Interviewer: How does a binder cover exposed hydrophobic side chains while also satisfying the charged groups beside them? That is the problem at this site on a YolD-like family protein from Priestia.

The target is: MNKQPEASQPLLTEEQMEQINFTLIEALHTNKQVYLTYYKNGHRITETGFIQFVDSLGNLFVFIDEVFELKNKMRLSELIDVRFV

The starting minibinder, of 77 residues, is: SSNKLTKETLADRLDAYEKYKGLLKDSTVGERFAALAEAVLASGDDEISEEEQEELDDLFYAFKEEVREVQEARRAQ

Here is the predicted structure of the unmutated complex.
Amino acid sequence: MNKQPEASQPLLTEEQMEQINFTLIEALHTNKQVYLTYYKNGHRITETGFIQFVDSLGNLFVFIDEVFELKNKMRLSELIDVRFV
Amino acid sequence: SSNKLTKETLADRLDAYEKYKGLLKDSTVGERFAALAEAVLASGDDEISEEEQEELDDLFYAFKEEVREVQEARRAQ
Repeated sequence: MNKQPEASQPLLTEEQMEQINFTLIEALHTNKQVYLTYYKNGHRITETGFIQFVDSLGNLFVFIDEVFELKNKMRLSELIDVRFV
Repeated sequence: SSNKLTKETLADRLDAYEKYKGLLKDSTVGERFAALAEAVLASGDDEISEEEQEELDDLFYAFKEEVREVQEARRAQ
């Protein structure tokens, strides 16, 4: 189903952000598939794929999408949720 | 997009478009992505503007969703 526009990005709590970081690191080390939800151009987008690299201090991670298997450099600050498939 | 779109990344996306476009009978978003991407890659500018990146990201994501839907439909058969 297509994405639904949202008027604004919801604020994440510090606990939610910490949990996302822990899940990204686990996904990186286990190479297990994740659902990744992030904000882009006013839209909430969910994609499936793998985490290849995480740099929390640099506000950066690399996501490999399942459709094209392309590297996507993304900012942690735009990430809403990550969970295992 | 969360990071600045480089011409290297854009070229990789255009290659993915060329590889996967055959799964779709026609794709208006895909053709628009390719036309804009080709124009941007051919320009002499070292950087992609914020406006160009937003449009390229939107078109590429929409095309990716079209491909994903076809792949899901084929797997369900």

Designer: In the starting model, binder helices 1 and 3 meet the target's Val67, Phe68 and Leu70, while binder Lys64 pairs with the target's Glu47 and Asp65. All structures and effects on binding here are computed, not measured. Each design is compared with the baseline, the best one so far.

Interviewer: What comes of glutamate 54 to valine with aspartate 57 to glutamate, in helix 3?

Designer: The pair is expected to enhance affinity and becomes the baseline. Valine keeps the contact with target Asn41, while Glu57 only grazes target Lys40, where aspartate rested. These contacts don't explain the gain.

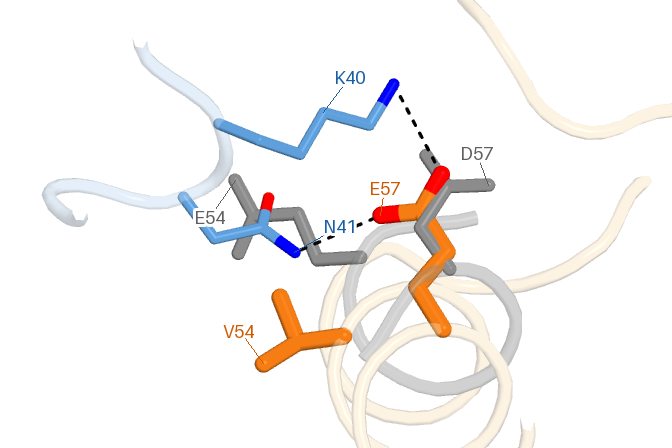
Glutamate 54 to valine and aspartate 57 to glutamate near target Lys40 and Asn41, with old side chains gray, new ones orange and target residues blue. Here and below, any dashes link polar atoms that lie close in one sampled model; the discussion ignores those that don't recur across predictions.

Interviewer: And asparagine 3 to glutamine, in the N-terminal loop, with valine 67 to phenylalanine in helix 3?

Designer: That is computed to be very unfavorable. Asn3 hydrogen-bonds to the backbone of target Lys73, and binder Val67 lies against target Val67 and Phe68. The variant cannot be placed reliably; crowding by the ring is one possibility.

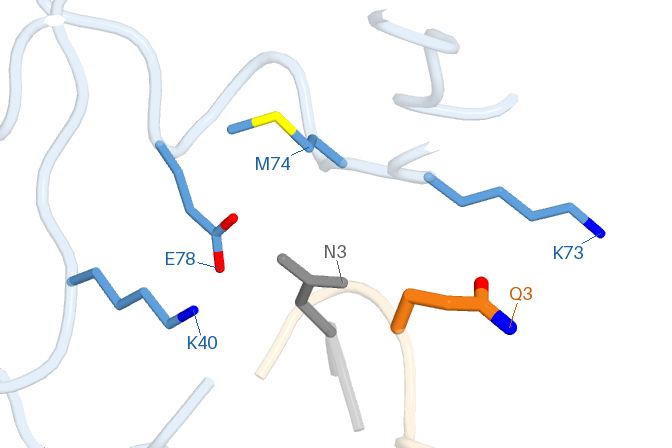
Asparagine 3 to glutamine near target Lys73 and Met74.

Interviewer: What about lysine 64 to arginine, in helix 3?

Designer: Affinity is expected to fall sharply. Arginine keeps the salt bridges to target Glu47 and Asp65, though binder Tyr61 loses contact with Glu47. Charge alone seems insufficient, and the broader arginine tip may fit less well.

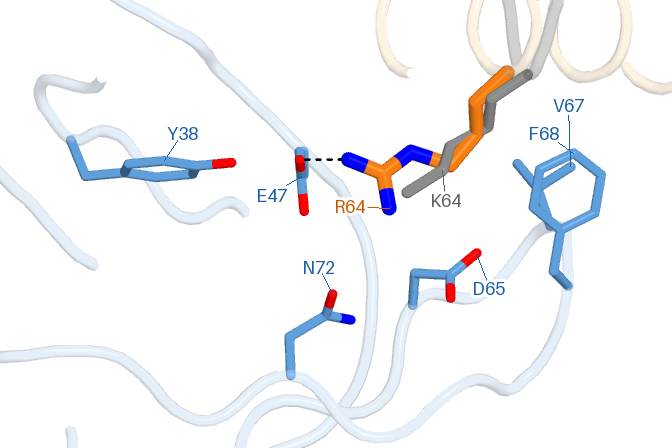
Lysine 64 to arginine near target Glu47 and Asp65.

Interviewer: Tyrosine 61 to glutamate with lysine 64 to tyrosine?

Designer: The computed effect is strongly unfavorable, and the binding geometry is uncertain. The edits remove a ring touching target Lys3, Ile45 and Glu47, along with the positive charge facing the target's acids. Either loss could matter.

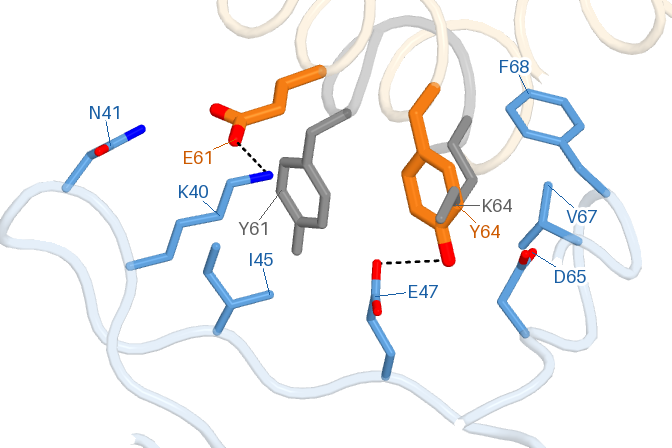
Tyrosine 61 to glutamate and lysine 64 to tyrosine near target Ile45, Glu47 and Asp65.

Interviewer: Further along that helix, arginine 68 to tyrosine?

Designer: Predicted affinity is about the same, so the baseline stays. Both side chains lean on target Val67. New contacts with target Met1 appear, while binder Lys64 packs less against target Asp65.

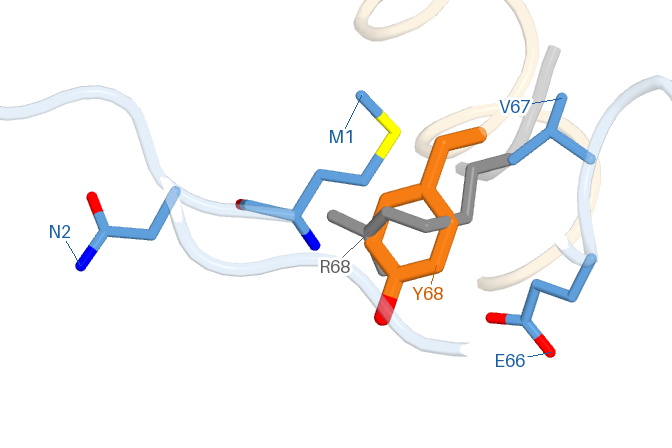
Arginine 68 to tyrosine near target Met1 and Val67.

Interviewer: How about aspartate 58 to tyrosine with tyrosine 61 to leucine?

Designer: Together they are computed to be favorable, and both carry forward. These helix 3 positions give up target Lys3, and Tyr58 finds no lasting partner. Leu61 stays against target Ile45, plausibly a good aliphatic match, and binder Asn3 gains a backbone hydrogen bond to target Lys40. Neither edit can take sole credit.

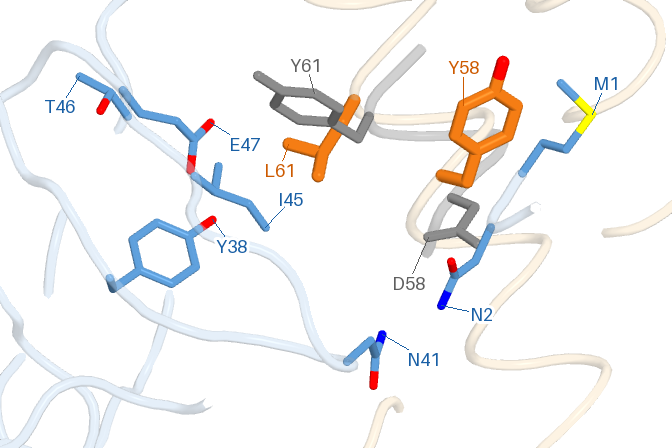
Aspartate 58 to tyrosine and tyrosine 61 to leucine near target Asn41 and Ile45.

Interviewer: Serine 2 to glycine with leucine 61 to proline?

Designer: This design is expected to reduce affinity. Position 2 trades contact with target Arg75 for a backbone hydrogen bond to target Glu78, and other hydrogen bonds appear. But proline loses target Ile45 and, lacking an amide hydrogen, may disturb helix 3.

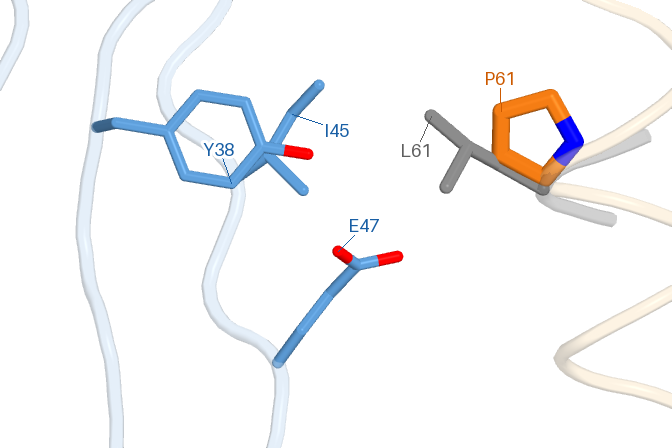
Leucine 61 to proline near target Tyr38 and Ile45.

Interviewer: Lysine 64 to aspartate with arginine 68 to histidine?

Designer: A large drop in affinity is predicted, with no dependable placement. Aspartate would put a negative charge beside target Glu47 and Asp65, so repulsion is a likely contributor. Histidine's effect at target Val67 cannot be separated out.

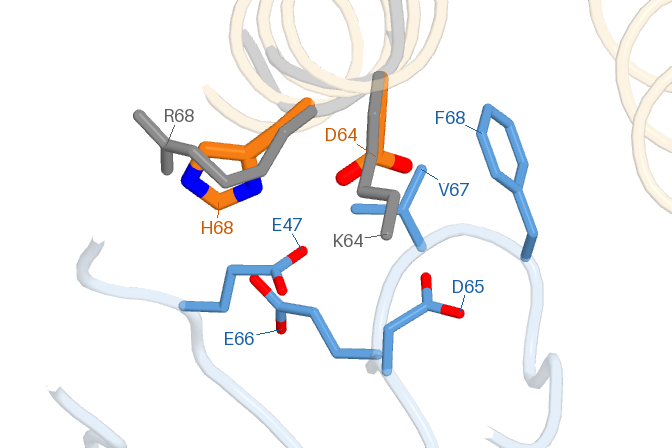
Lysine 64 to aspartate and arginine 68 to histidine, laid onto the earlier pose, near target Glu47, Asp65 and Val67.

Interviewer: What follows from alanine 16 to tryptophan, in helix 1, with valine 54 to aspartate?

Designer: They are computed to be highly unfavorable, leaving the arrangement unresolved. Ala16 sits against target Phe68, where tryptophan may not fit, and aspartate puts a charge where valine meets target Asn41.

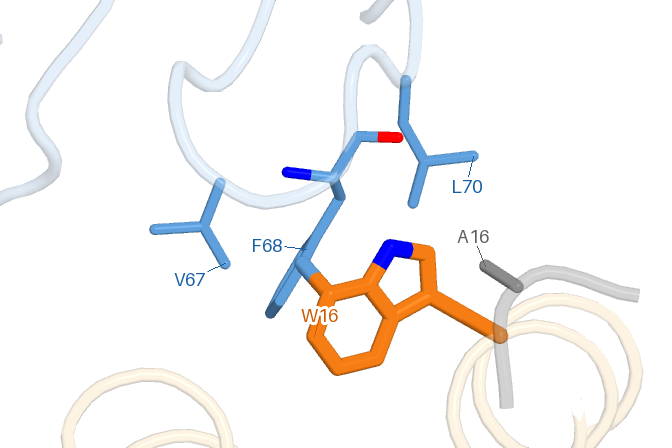
Alanine 16 to tryptophan near target Phe68 and Leu70.

Interviewer: Glutamine 71 to valine, late in helix 3?

Designer: It is expected to reduce affinity greatly. Glutamine only brushes target Val67 and valine makes no consistent contact, so the contacts don't account for this. Valine's weaker preference for helices might contribute.

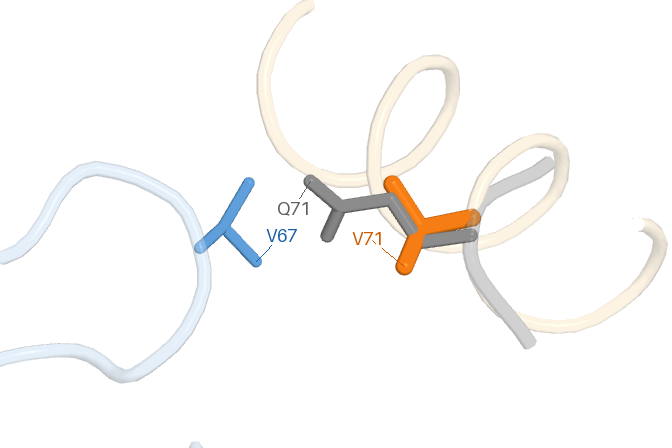
Glutamine 71 to valine near target Val67.

Interviewer: Aspartate 12 to arginine in helix 1, with phenylalanine 60 to leucine in helix 3?

Designer: The prediction is unfavorable, and the binder sits differently. Asp12 skims target Leu70, whereas arginine forms a salt bridge with target Glu69. Leucine still meets target Phe68 and Leu70, but may cover them less well than an aromatic ring.

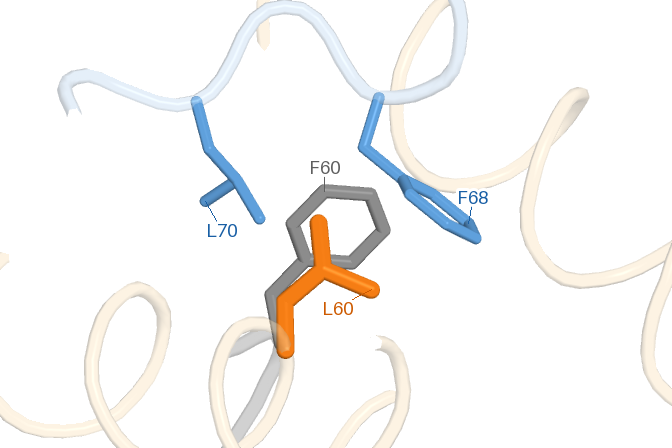
Phenylalanine 60 to leucine near target Phe68 and Leu70, with the old binder laid onto the new pose.

Interviewer: Tyrosine 58 to valine with lysine 64 to phenylalanine?

Designer: Expected affinity is much lower, and no trustworthy binding mode emerges. Tyr58 has no stable contact to lose, while phenylalanine cannot replace lysine's salt bridges, making position 64 the likelier cause.

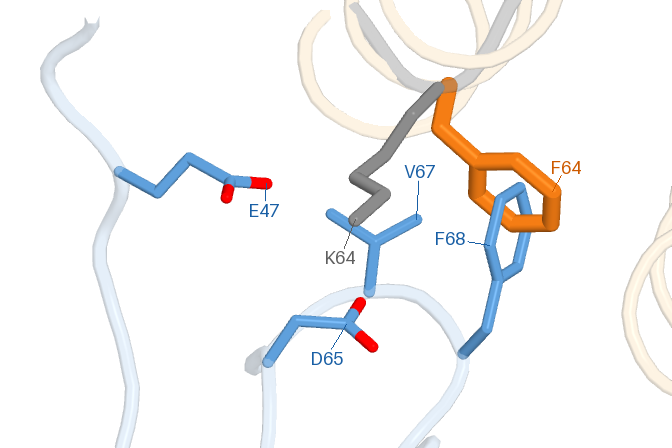
Lysine 64 to phenylalanine, laid onto the earlier pose, near target Glu47 and Asp65.

Interviewer: And valine 54 to histidine with phenylalanine 63 to leucine, both in helix 3?

Designer: That combination is computed to be very unfavorable. The positions still touch target Asn41 and Phe68, respectively, but binder Lys64 loses its salt bridge to target Asp65. Altered packing may unsettle that charge pair.

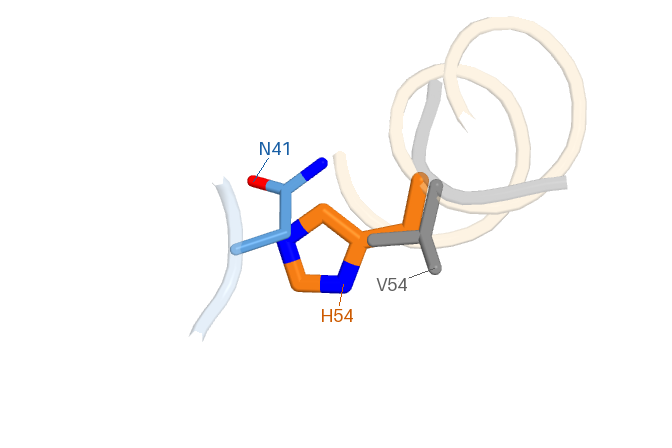
Valine 54 to histidine near target Asn41.

Interviewer: Serine 2 to asparagine with alanine 16 to serine?

Designer: These edits are expected to reduce affinity. Position 2 loosens its contact with target Arg75, and binder Asn3 loses its backbone hydrogen bond to target Lys40. Ser16 still meets target Phe68, though a hydroxyl may suit that ring less well.

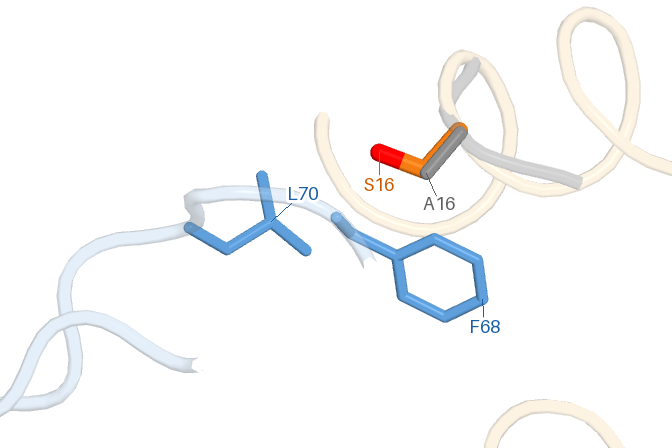
Alanine 16 to serine near target Phe68 and Leu70.

Interviewer: Serine 1 to alanine with arginine 68 to valine?

Designer: Computed affinity falls steeply. The binder's N-terminal loop loses backbone hydrogen bonds to target Arg75 and Lys40. Valine keeps the contact with target Val67, but binder Lys64 packs less against target Asp65. That also happens with tyrosine at 68 without penalty, so the loop changes or valine's branching seem likelier causes.

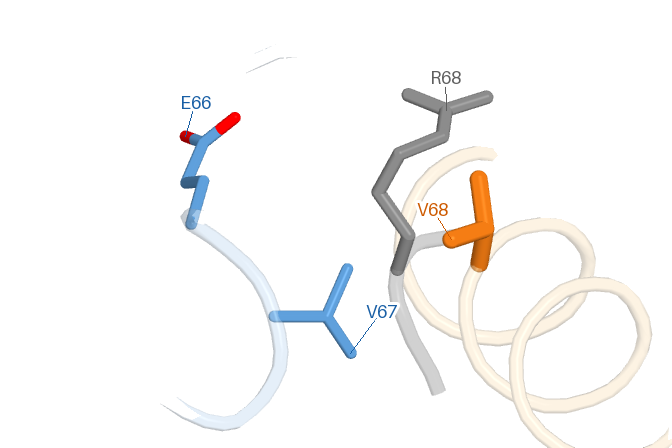
Arginine 68 to valine near target Glu66 and Val67.

Interviewer: What does asparagine 3 to valine do?

Designer: It is expected to enhance affinity and joins the baseline. In place of a backbone hydrogen bond to target Lys40, this loop residue now nestles against target Lys73, Met74 and Arg75. A compact hydrophobic group probably suits methionine and the carbon stems of its charged neighbors.

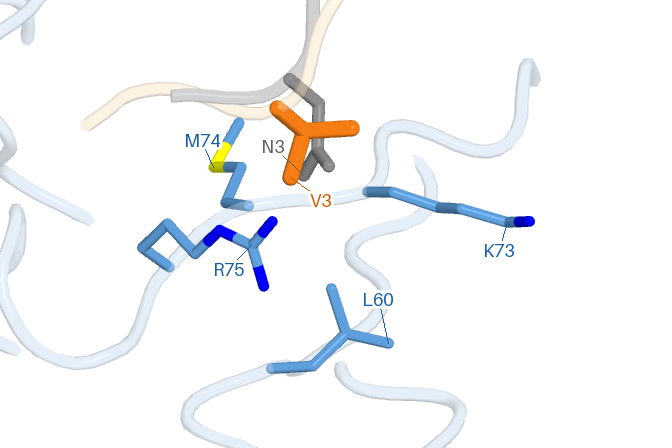
Asparagine 3 to valine near target Lys73, Met74 and Arg75.

Interviewer: In helix 1, glutamate 8 to aspartate with tyrosine 20 to serine?

Designer: The computed effect is neutral, and neither is kept. Position 8 has no regular target partner either way, and serine gives up most of tyrosine's contact with target Phe68.

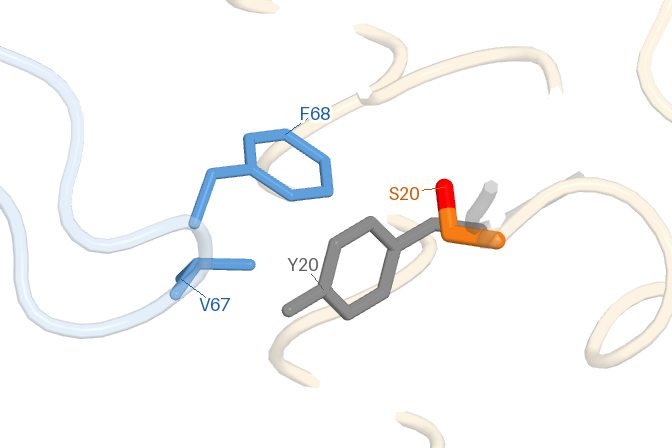
Tyrosine 20 to serine near target Val67 and Phe68.

Interviewer: Tyrosine 20 to histidine with valine 70 to alanine?

Designer: Affinity is expected to hold about level, leaving the baseline unchanged. Histidine keeps a ring against target Phe68, while position 70, in helix 3, makes no lasting target contact before or after.

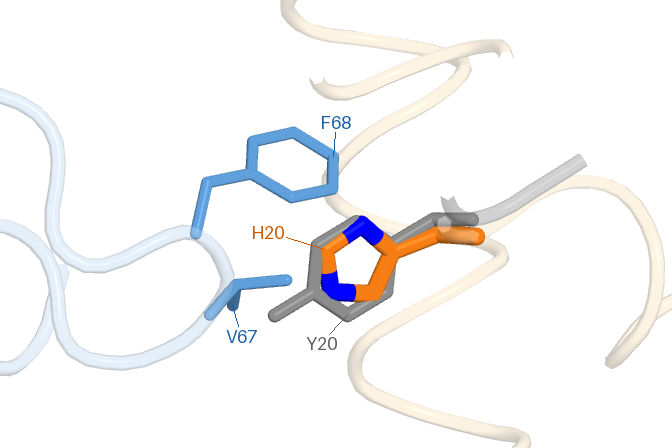
Tyrosine 20 to histidine near target Val67 and Phe68.

Interviewer: And tyrosine 20 to serine alone?

Designer: It is computed to make little difference, so tyrosine stays. Serine scarcely reaches target Phe68, which suggests that this particular ring contact is dispensable.

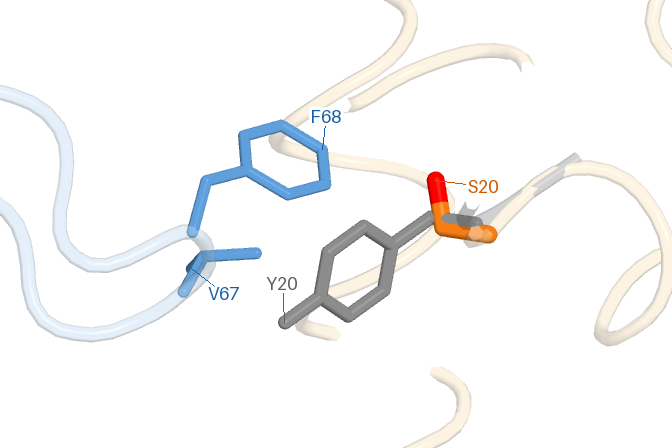
Tyrosine 20 to serine beside target Val67 and Phe68.

Interviewer: Which design is best overall?

Designer: The one combining asparagine 3 to valine, glutamate 54 to valine, aspartate 57 to glutamate, aspartate 58 to tyrosine and tyrosine 61 to leucine. Its predicted affinity is far above the start's, and its interface is modelled with confidence.

Its sequence is: SSVKLTKETLADRLDAYEKYKGLLKDSTVGERFAALAEAVLASGDDEISEEEQVELEYLFLAFKEEVREVQEARRAQ

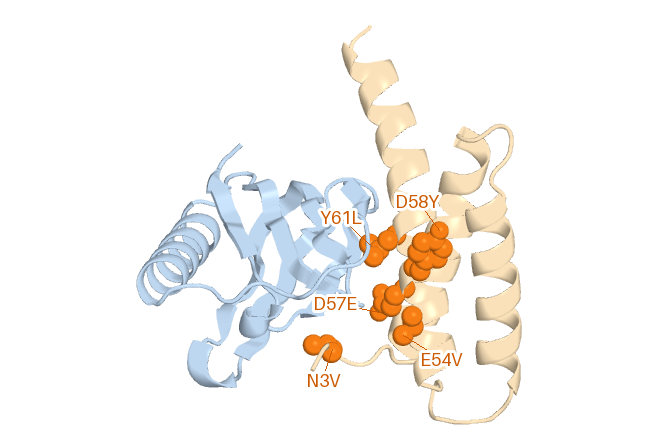
The final complex, with the target pale blue, the binder pale orange and side chains that differ from the start as orange spheres.

Interviewer: So what does this target want from a binder?

Designer: The predictions favor lysine at binder position 64, bridging target Glu47 and Asp65; even arginine substitutes poorly. They favor hydrophobic cover for target Phe68 from binder Ala16, Phe60, Phe63 and Val67, although those positions change only in paired edits. Valine at binder position 3, against target Lys73 through Arg75, is the one gain traced to a single edit. Binder Leu61 on target Ile45, Val54 on target Asn41 and Glu57, which pairs with target Lys40 in the final model, all come from favorable pairs.

Binder position 20 is tolerant, and position 68 accepts tyrosine. The predictions argue against replacing Lys64 or putting valine at 71 and, less certainly, against proline in helix 3, bulky rings at 16 or 67, and shrinking the phenylalanines around target Phe68.